Engineer: One exposed tryptophan catches the eye on this target, the barstar (barnase inhibitor) domain-containing protein from Micromonosporaceae. It sits in a loop among charged residues, and an antibody Fv already leans on it. What is known about the pair?

Analyst: Only what modelling offers. Every structure and every binding effect discussed here is computed, not observed at a bench, and whether any of these designs binds is unknown.

Engineer: Here are the sequences, with HC for the heavy chain and LC for the light chain, each numbered sequentially from its first residue.

Target: MREAGTVNVVIDGRFILDEADLHRRLAGALGYGPYYCHDLDDLGRRLASGDPRPLQLVWIYAASLRLALGLELYDRYVRTLEEIEATDVGRDWNERFIFRVFE

Starting design: VH: EVQLVESGGGVVQPGRSLRLSCAASGFEIGGSERHWVRQAPGRGLEWVAVIGRFGSNTHYVDSVKGRFTISRDNSKNTLYLQMNSLRAEDTAVYFCASFTAFGQTPFAYWGQGTLVTVSS VL: DIQMTQSPSSLSASVGDRVTITCRASQSTFSFINWYQQKPGKAPNLLIFANSLLQSGVPSRFSGSGSGTEFTLTISSLQPEDFAAYYCLQAVSDHSTFGQGTRLEIK

This is the structural model for those sequences.
């Protein structure tokens, strides 16, 4: 019996202009509605506790995204997403949130 | 110049320990996830271990769990693999690598390897 | 974890041939793969990352494609320097996994 498929979100850093653009792309890909706050706190809550697993978020050309966000903000996002992934340690990998960055 | 250089290999008896080092120059070792990959003579590549960008996520292939420890010292710009309780099947060339640091330094994603031989 | 099954394990071909090497993932939705070339006594060289993106400096005769469970590396017209071993790597799960390798030899 087949279950709902994996949500697989690819963010291409070459096409992200700023933090607001990142959130617009994420909201579209993750199906967030009009009450999404477009900030890291709300993204983090949804990824940690709201969104079903399995869920994969992959950033490619992320060096461009780092330039667009600036190092300090970029590091805050990456650290937060890695921490959320770490809360799933111990689960089968196909029941996890997975975050990968390709720079 | 951008380089990854592995060292610390050698010939050891089963049950002994070695520590491998991978020194980065021209870029920061902590800027991406880092892996150890090994290749037994005449064999294919085998992934061994990873440490995440911030040092909080480590994972190991089952055959080395409990024996090997990956670590990183950003102040020395160096990745380590502590290998304890070595076995003959650990004989291999050991590479340090990143699988995801492509856009920053297109020239230096893998080191050249260091040979570990475990034999009586 | 995701297992990668690479085929064929060896292949004989002539200069000018078109060659395709396949990797099959044990699970369909989490495989983003890299392709590597390795010559004897050397570290692997990245050819393709994230399924289909060509690494800087790699000749355009190399291409990658695929999604889900099935991924291919294609060399459109073999050159003498292309005779080497080739590996796919899935870099998504907790345990990165290489395919078993394909040795490409002169016919």
């Amino acid at each position: 019996m087949r279950e709902a498929g994996t949500v697989n979100v690819v963010i291409d850093g070459r096409f992200i202009l700023d933090e607001a653009d990142l959130h617009r792309r994420l909201a579209g890909a993750l199906g967030y509605g009009p009450y999404y706050c477009h900030d890291l706190d709300d993204l983090g809550r949804r990824l940690a506790s709201g969104d079903p697993r399995p869920l994969q978020l992959v950033w490619i050309y992320a060096a461009s995204l780092r330039l667009a966000l600036g190092l300090e903000l970029y590091d805050r996002y990456v650290r937060t997403l890695e921490e959320i992934e770490a809360t799933d340690v111990g689960r089968d990998w196909n029941e996890r949130f997975i975050f990968r960055v390709f720079e | 110049e951008v380089q990854l250089v592995e060292s610390g290999g050698g010939v050891v008896q089963p049950g002994r320990s070695l520590r491998l080092s991978c020194a980065a120059s021209g870029f920061e070792i902590g800027g991406s996830e880092r892996h150890w990959v090994r290749q037994a003579p005449g064999r294919g590549l085998e992934w061994v271990a990873v440490i995440g960008r911030f040092g909080s996520n480590t994972h190991y292939v089952d055959s080395v769990k409990g024996r090997f420890t990956i670590s990183r010292d950003n102040s020395k710009n160096t990745l380590y693999l502590q290998m304890n309780s070595l076995r003959a099947e650990d004989t291999a060339v050991y590479f340090c690598a990143s699988f995801t640091a492509f856009g920053q330094t297109p020239f230096a994603y893998w080191g050249q390897g260091t040979l570990v031989t475990v034999s009586s | 974890d995701i297992q990668m099954t690479q085929s064929p394990s060896s292949l004989s071909a002539s200069v000018g041939d078109r060659v395709t090497i396949t990797c099959r993932a044990s699970q369909s939705t989490f495989s983003f793969i890299n392709w590597y070339q390795q010559k004897p006594g050397k570290a692997p060289n990245l050819l393709i990352f994230a399924n289909s993106l060509l690494q800087s400096g790699v000749p355009s005769r190399f291409s990658g494609s695929g999604s889900g469970t099935e991924f291919t590396l294609t060399i459109s017209s073999l050159q003498p320097e292309d005779f080497a071993a080739y590996y796919c790597l899935q870099a998504v799960s907790d345990h990165s996994t290489f395919g078993q390798g394909t040795r490409l030899e002169i016919k």

Engineer: So the tryptophan is the target's W93. What touches it at the start?

Analyst: Mostly LC: I2, Q27, F30, V92 and S93 all rest on it. Nearby, LC D94 forms a salt bridge with the target's R96, and the backbones of LC V92 and S93 hydrogen-bond to R100. On the other side, HC R53 pairs with the target's D75 and lies against V78, while HC F54 covers R79 and E82.

Engineer: Trial 1 makes three LC swaps, F30Y/L53V/S93E. F30 is in CDR-L1, L53 in CDR-L2 and S93 in CDR-L3. What happens?

Analyst: The trio is expected to reduce affinity, so the starting design stays. F30 packs on the target's T6, P54, Q56 and W93, L53 on I60, and S93 on W93. The model finds no reliable placement for the replacements. One plausible cost is the polar hydroxyl that tyrosine brings to a greasy contact, but the three swaps can't be separated.

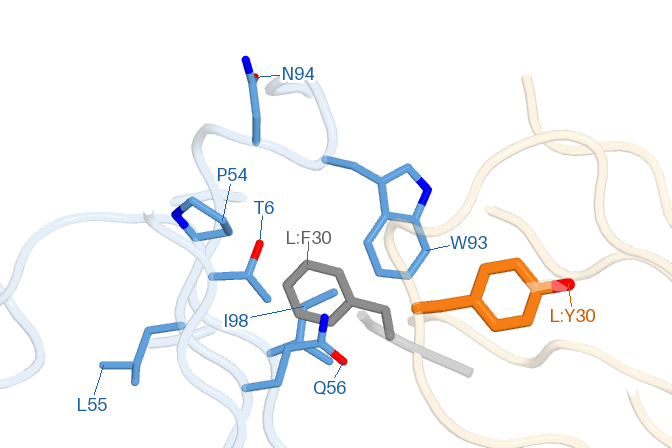
Close-up of LC F30Y near the target's Q56 and W93, with the old side chain gray, the new one orange and the target's residues blue. Here and below, any dashes link polar atoms that lie close in one sampled model; the text follows the consensus of the predictions, so the two can differ.

Engineer: Trial 2 is a single swap in CDR-H2, HC R53N. How does it fare?

Analyst: Predicted affinity falls, and R53 is kept. Arginine forms a salt bridge with the target's D75 and packs on V78. Asparagine carries no charge, so it cannot replace that salt bridge, which probably explains the loss. Its own position is not predicted with confidence.

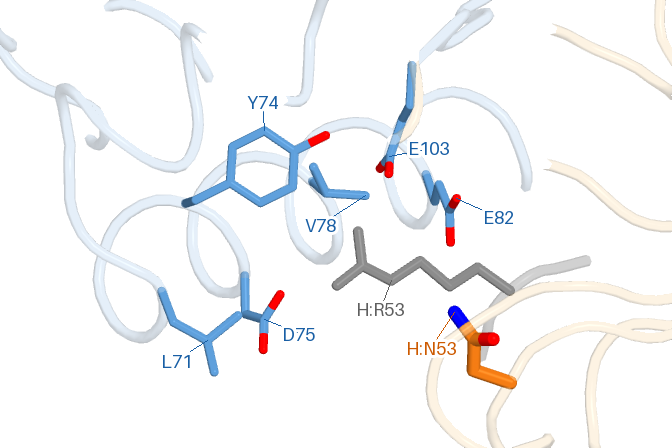
HC R53N, laid onto the earlier design's pose, near the target's D75 and V78.

Engineer: Trial 3 stays on LC with T29N/N34D/S93F, the first two in CDR-L1 and the third in CDR-L3.

Analyst: It scores below the best design so far in the predictions, and none of the three is carried forward. T29 and N34 have little to lose, with only glancing contact to the target's Q56 and F102. S93 does more, resting on W93 while its backbone hydrogen-bonds to R100. Phenylalanine is much bulkier than serine and may not fit there, though the new pose is too uncertain to show it.

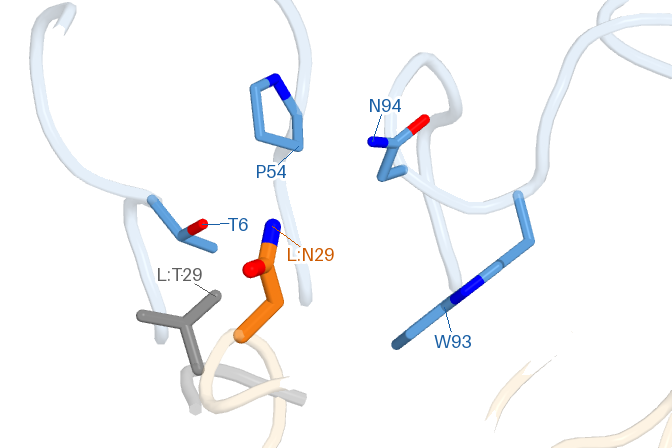
LC T29N, laid onto the earlier design's pose, near the target's T6, P54, W93 and N94.

Engineer: Trial 4 is one swap near the end of CDR-H3, HC F107I.

Analyst: This one is expected to enhance affinity, and I107 is carried forward. Yet residue 107 has no steady contact with the target before or after. Elsewhere, LC S93 gains a hydrogen bond to the target's E85 and LC D94 packs on V89, while HC R53 loses its salt bridge with D75 and LC F30 and A50 give up contacts with T6 and F102. The contacts don't explain the gain.

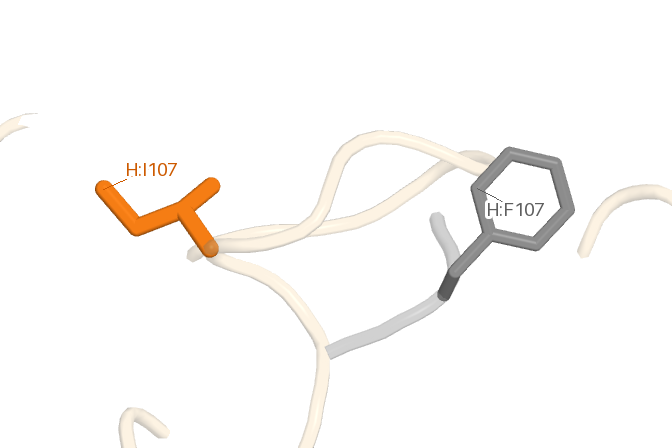
HC F107I, with the old binder laid onto the new pose and no target residue close enough to be drawn.

Engineer: Trial 5 swaps one residue in each light-chain CDR: LC T29I/L53R/V92L.

Analyst: It is predicted to be strongly harmful, and the best design so far stands. L53 packs on the target's I60 and Y61, V92 on W93 and I98, and T29 only grazes its neighbours. Putting a charged arginine where leucine meets a greasy patch is a likely problem, but the model gives no dependable pose and the blame can't be divided.

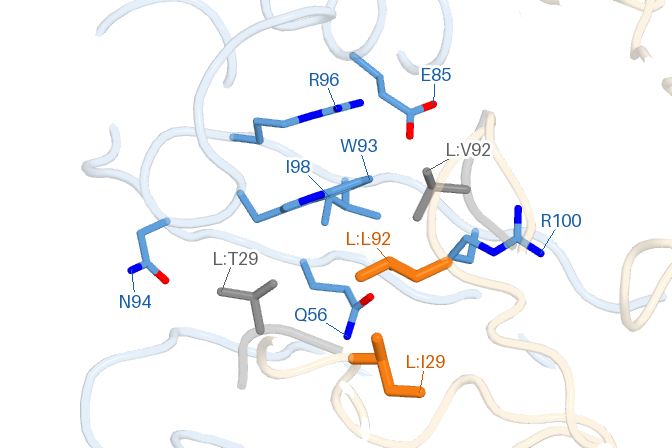
LC V92L and T29I, laid onto the earlier design's pose, near the target's Q56, W93, I98 and R100.

Engineer: Trial 6 tests CDR-H2 alone, with HC F54V.

Analyst: That swap is expected to hurt, so F54 remains. Phenylalanine spreads over the target's D75, V78 and R79, whereas valine keeps only R79. HC R53 regains its salt bridge with D75, and HC F102 picks up V78 and V101, but the design still ranks lower. The smaller side chain probably covers too little surface.

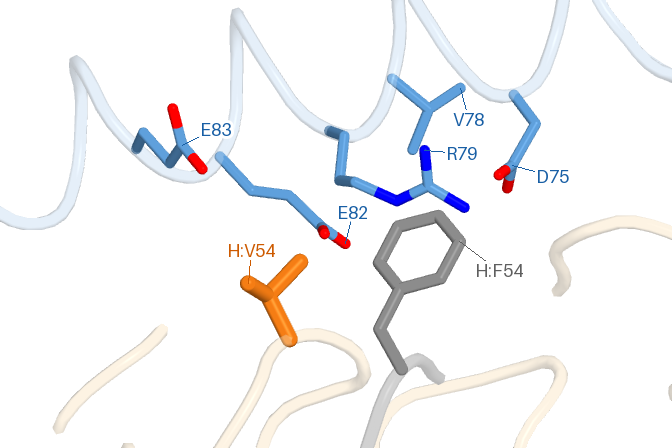
HC F54V near the target's D75, V78, R79 and E82.

Engineer: Trial 7 returns to that position and adds two on the other chain: HC F54P with LC F30L/D94Q.

Analyst: Predicted affinity falls a long way, and all three are dropped. F54 covers D75, V78 and R79 on the target; F30 sits on W93 and I98; D94 packs on V89 and holds the salt bridge with R96. Glutamine is neutral and cannot keep that salt bridge, which may be part of the cost. No trustworthy pose emerges, so the shares stay unknown.

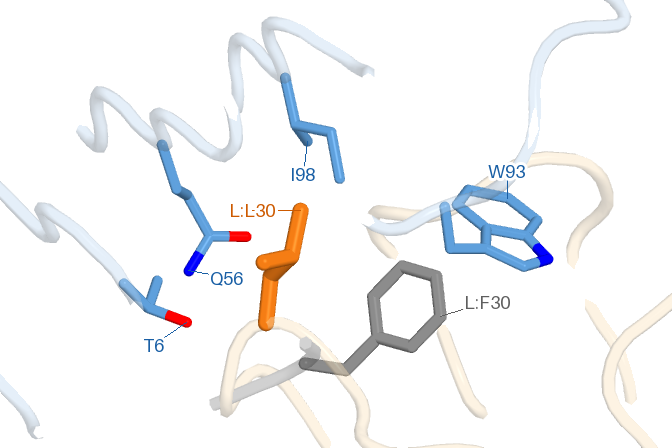
LC F30L, laid onto the earlier design's pose, near the target's T6, Q56, W93 and I98.

Engineer: Trial 8 uses HC F54P again, now with LC F30W/S31L/S93G.

Analyst: The combination scores far below the best design so far in the predictions, which is left unchanged. S93 hydrogen-bonds to the target's E85 and packs against it; glycine has no side chain to do either. S31 merely brushes Q56. F30W keeps an aromatic ring but a larger one, and its placement is unclear, as are the others.

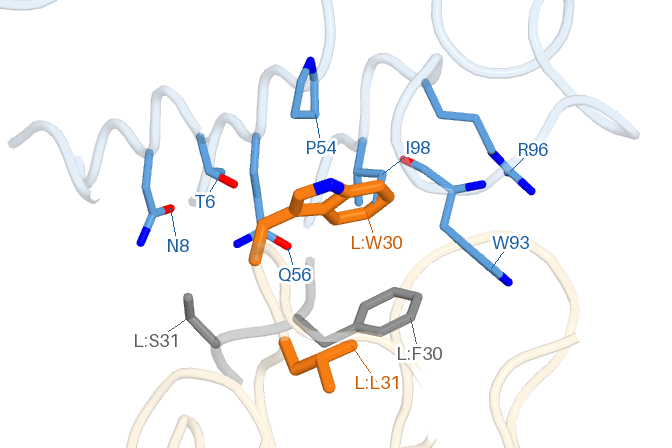
LC F30W and S31L, laid onto the earlier design's pose, near the target's P54, Q56, W93 and I98.

Engineer: Trial 9 rewrites much of CDR-H3: HC F99P/F102Y/G103S/P106Q.

Analyst: It is expected to enhance affinity by a large margin, and all four go forward. F102 had packed on the target's E103; Y102 instead packs on R66, L71 and Y74, and its backbone hydrogen-bonds to Y74. S103 gains V101. Q106 packs on F102, and its side chain hydrogen-bonds to the backbone of E103, where proline made no steady contact. P99 touches nothing steadily. The whole pose shifts, and unchanged HC Q104 now pairs backbone to backbone with V101. More polar groups facing a polar edge may help, but no single swap can claim the gain.

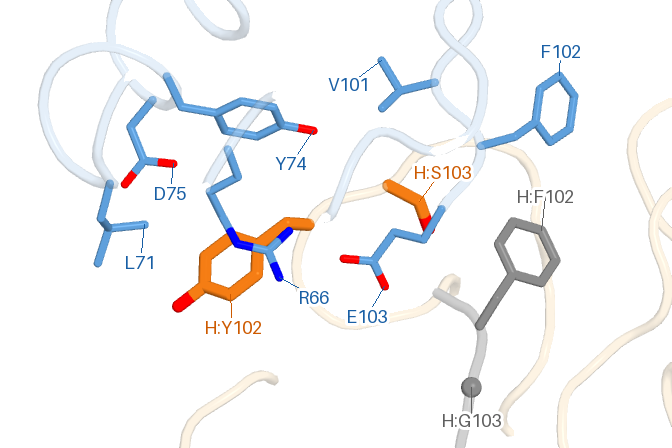
HC F102Y and G103S, with the old binder laid onto the new pose, near the target's R66, L71, Y74 and V101.

Engineer: Trial 10 combines HC F54D/Y102W with LC F30D/D94E.

Analyst: This set is predicted to be very harmful, and the trial 9 design remains the best so far. D54 loses F54's contact with the target's R79. W102 still packs on R66, L71 and Y74 and gains a hydrogen bond to D75, but loses the backbone one to Y74. D30 keeps W93 and gives up Q56 and I98, while E94 keeps the salt bridge with R96 but not V89. Replacing two aromatic rings with small charged side chains is a plausible cause.

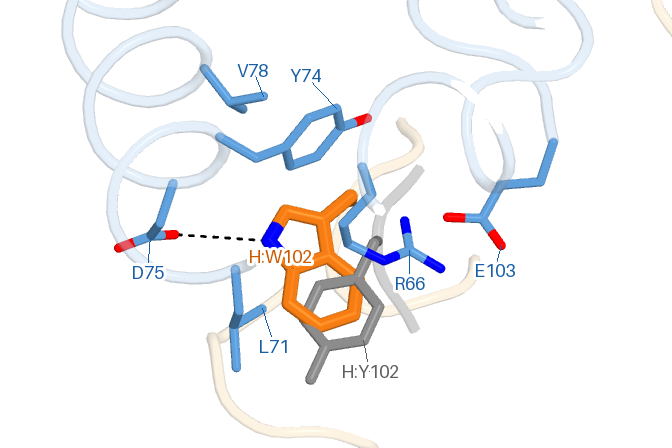
HC Y102W near the target's R66, L71, Y74 and D75.

Engineer: Trial 11 tries HC Y102K/Q104M in CDR-H3 and LC A91D/H95I in CDR-L3.

Analyst: Predicted affinity drops sharply, so none is kept. Y102 has the contacts just described. Q104 packs on F99, R100 and V101, and its side chain hydrogen-bonds to the backbone of F99. LC A91 offers a backbone hydrogen bond to R100, and H95 packs on W93. Methionine's side chain can't supply the hydrogen bond that glutamine's does, which may matter, though the new pose is unresolved.

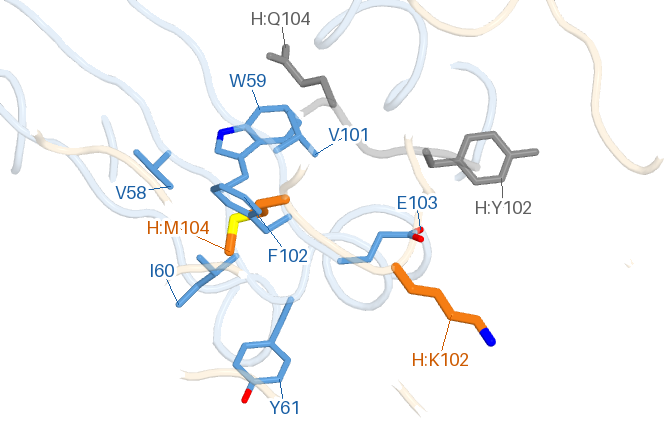
HC Q104M and Y102K, laid onto the earlier design's pose, near the target's Y61, V101, F102 and E103.

Engineer: Trial 12 is all heavy chain: HC G52K/F54Y in CDR-H2 and Q104N in CDR-H3.

Analyst: It scores above the best design so far in the predictions, and the three swaps are adopted. F54 packed on the target's R79; Y54 reaches R79, E82 and E83. N104's side chain hydrogen-bonds to E82 and to the backbones of F99 and V101, and the strand-like backbone pairing with V101 survives. K52 makes no steady contact. HC R53 now lies close to R79, a like charge, which is a possible drawback. Tyrosine keeps the ring while tolerating polar surroundings, a likely advantage, but the credit is shared.

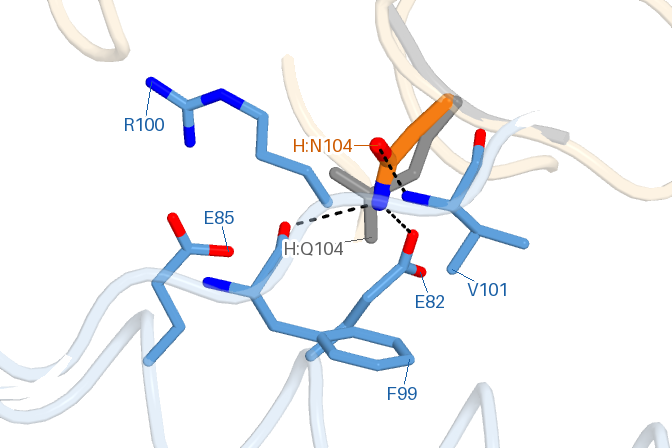
HC Q104N near the target's E82, F99, R100 and V101.

Engineer: Trial 13 goes after four heavy-chain positions: HC R53L/N57F in CDR-H2 and Y102T/Q106D in CDR-H3.

Analyst: The result is expected to hurt badly, and the trial 12 design stands. R53 had a salt bridge with the target's E82; L53 packs on V78 and V101 instead, with a backbone hydrogen bond to E82. F57 moves from V89 to E82, E83 and A86. T102 barely reaches Y61, losing the packing on R66, L71 and E103. D106 gains a salt bridge with R100 but loses the hydrogen bond to E103's backbone. The pose shifts too. Threonine is probably too small to fill tyrosine's place.

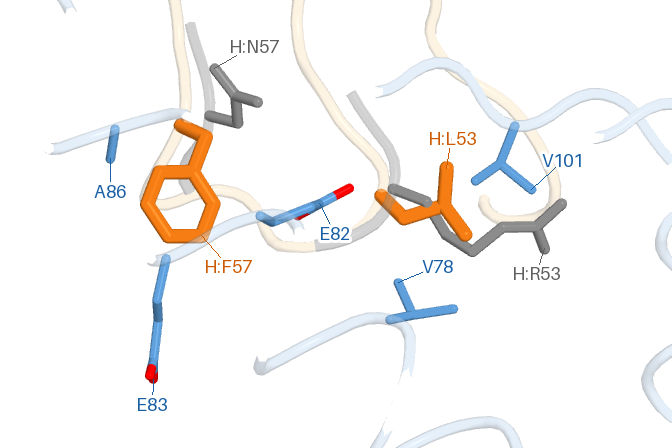
HC R53L and N57F, with the old binder laid onto the new pose, near the target's V78, E82, E83 and A86.

Engineer: Trial 14 pairs HC Y102R/S103A with LC V92A.

Analyst: Together they are predicted to be harmful, so Y102, S103 and V92 stay. R102 looks busy: it packs on the target's R66, L71 and Y74, keeps the backbone hydrogen bond to Y74 and adds a salt bridge with D75. But it also sits near R66, and that like charge may offset the gain. A103 changes little, and A92 still packs on W93, with backbone hydrogen bonds to W93 and R100.

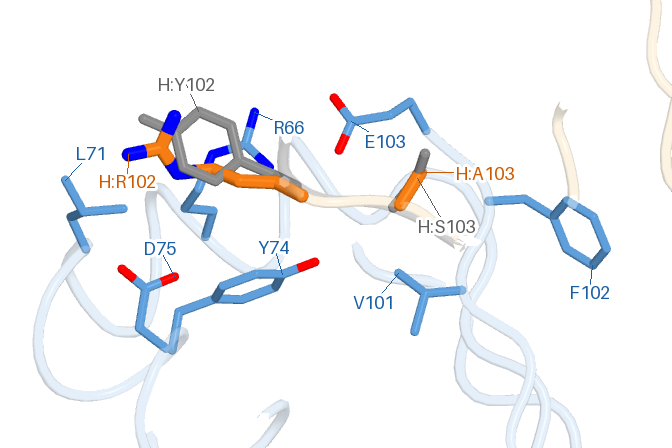
HC Y102R and S103A near the target's R66, L71, Y74 and D75.

Engineer: Trial 15 spreads out: HC G30S/G55T/T100S, one in each heavy-chain CDR, plus LC F32N in CDR-L1.

Analyst: The set is expected to help, and all four are carried forward. F32 packed on the target's V58 and F102; N32 hydrogen-bonds to Q56 and packs on R100. S100 keeps threonine's hydrogen bond to E103, T55 only skims E83 and A86, and S30 has no steady contact. HC R53 is no longer crowded against R79. Polar asparagine suits polar Q56, a reasonable partial explanation, though the swaps were not tested apart.

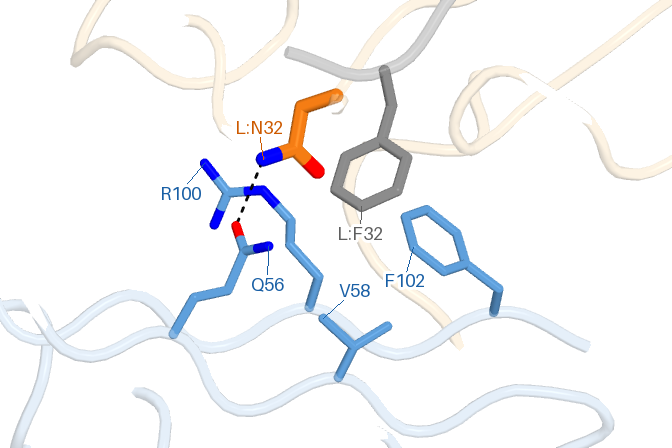
LC F32N near the target's Q56, V58, R100 and F102.

Engineer: Which design stands at the end?

Analyst: The one from trial 15, predicted to bind far better than the starting design.

Final design: VH: EVQLVESGGGVVQPGRSLRLSCAASGFEISGSERHWVRQAPGRGLEWVAVIKRYTSNTHYVDSVKGRFTISRDNSKNTLYLQMNSLRAEDTAVYFCASPSAYSNTQIAYWGQGTLVTVSS VL: DIQMTQSPSSLSASVGDRVTITCRASQSTFSNINWYQQKPGKAPNLLIFANSLLQSGVPSRFSGSGSGTEFTLTISSLQPEDFAAYYCLQAVSDHSTFGQGTRLEIK

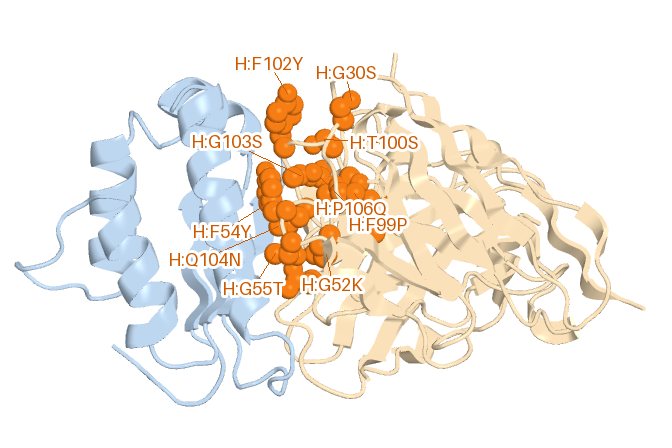
The whole final complex, with the target pale blue, the binder pale orange and the side chains that differ from the start shown as orange spheres.

Engineer: What does this target want from a binder?

Analyst: The predictions favor these choices. At HC 53, keep arginine: it can pair with the target's acids, D75 at first and E82 in the final model. Asparagine alone hurts, and leucine appears only in a losing set. At HC 54, keep a broad aromatic ring over V78, R79 and E82. Valine alone is worse, proline and aspartate fall in losing sets, and tyrosine arrives in a winning one.

Engineer: And CDR-H3?

Analyst: Tyrosine at HC 102 suits the patch of R66, L71 and Y74. Tryptophan, lysine, threonine and arginine all appear in losing combinations, so making more contacts there is no guarantee. HC 104 and 106 favor neutral, hydrogen-bonding side chains, asparagine and glutamine, along the edge from F99 to E103. Methionine at 104 and aspartate at 106 sit in losing sets.

Engineer: And around W93?

Analyst: Keep LC F30 on W93 and I98, small S93 beside W93, and D94 paired with R96. L53 belongs against I60, and V92 near W93 and R100. Every change tried at these five positions came in a losing group, so the case is consistent but not isolated. LC 32 accepts asparagine near Q56. Avoid trading the aromatic anchors for small or charged side chains, losing a salt bridge, or placing positive charge beside R66 or R79. And HC F107I is a reminder that a swap can be predicted to help without touching the target, for reasons the contacts don't reveal.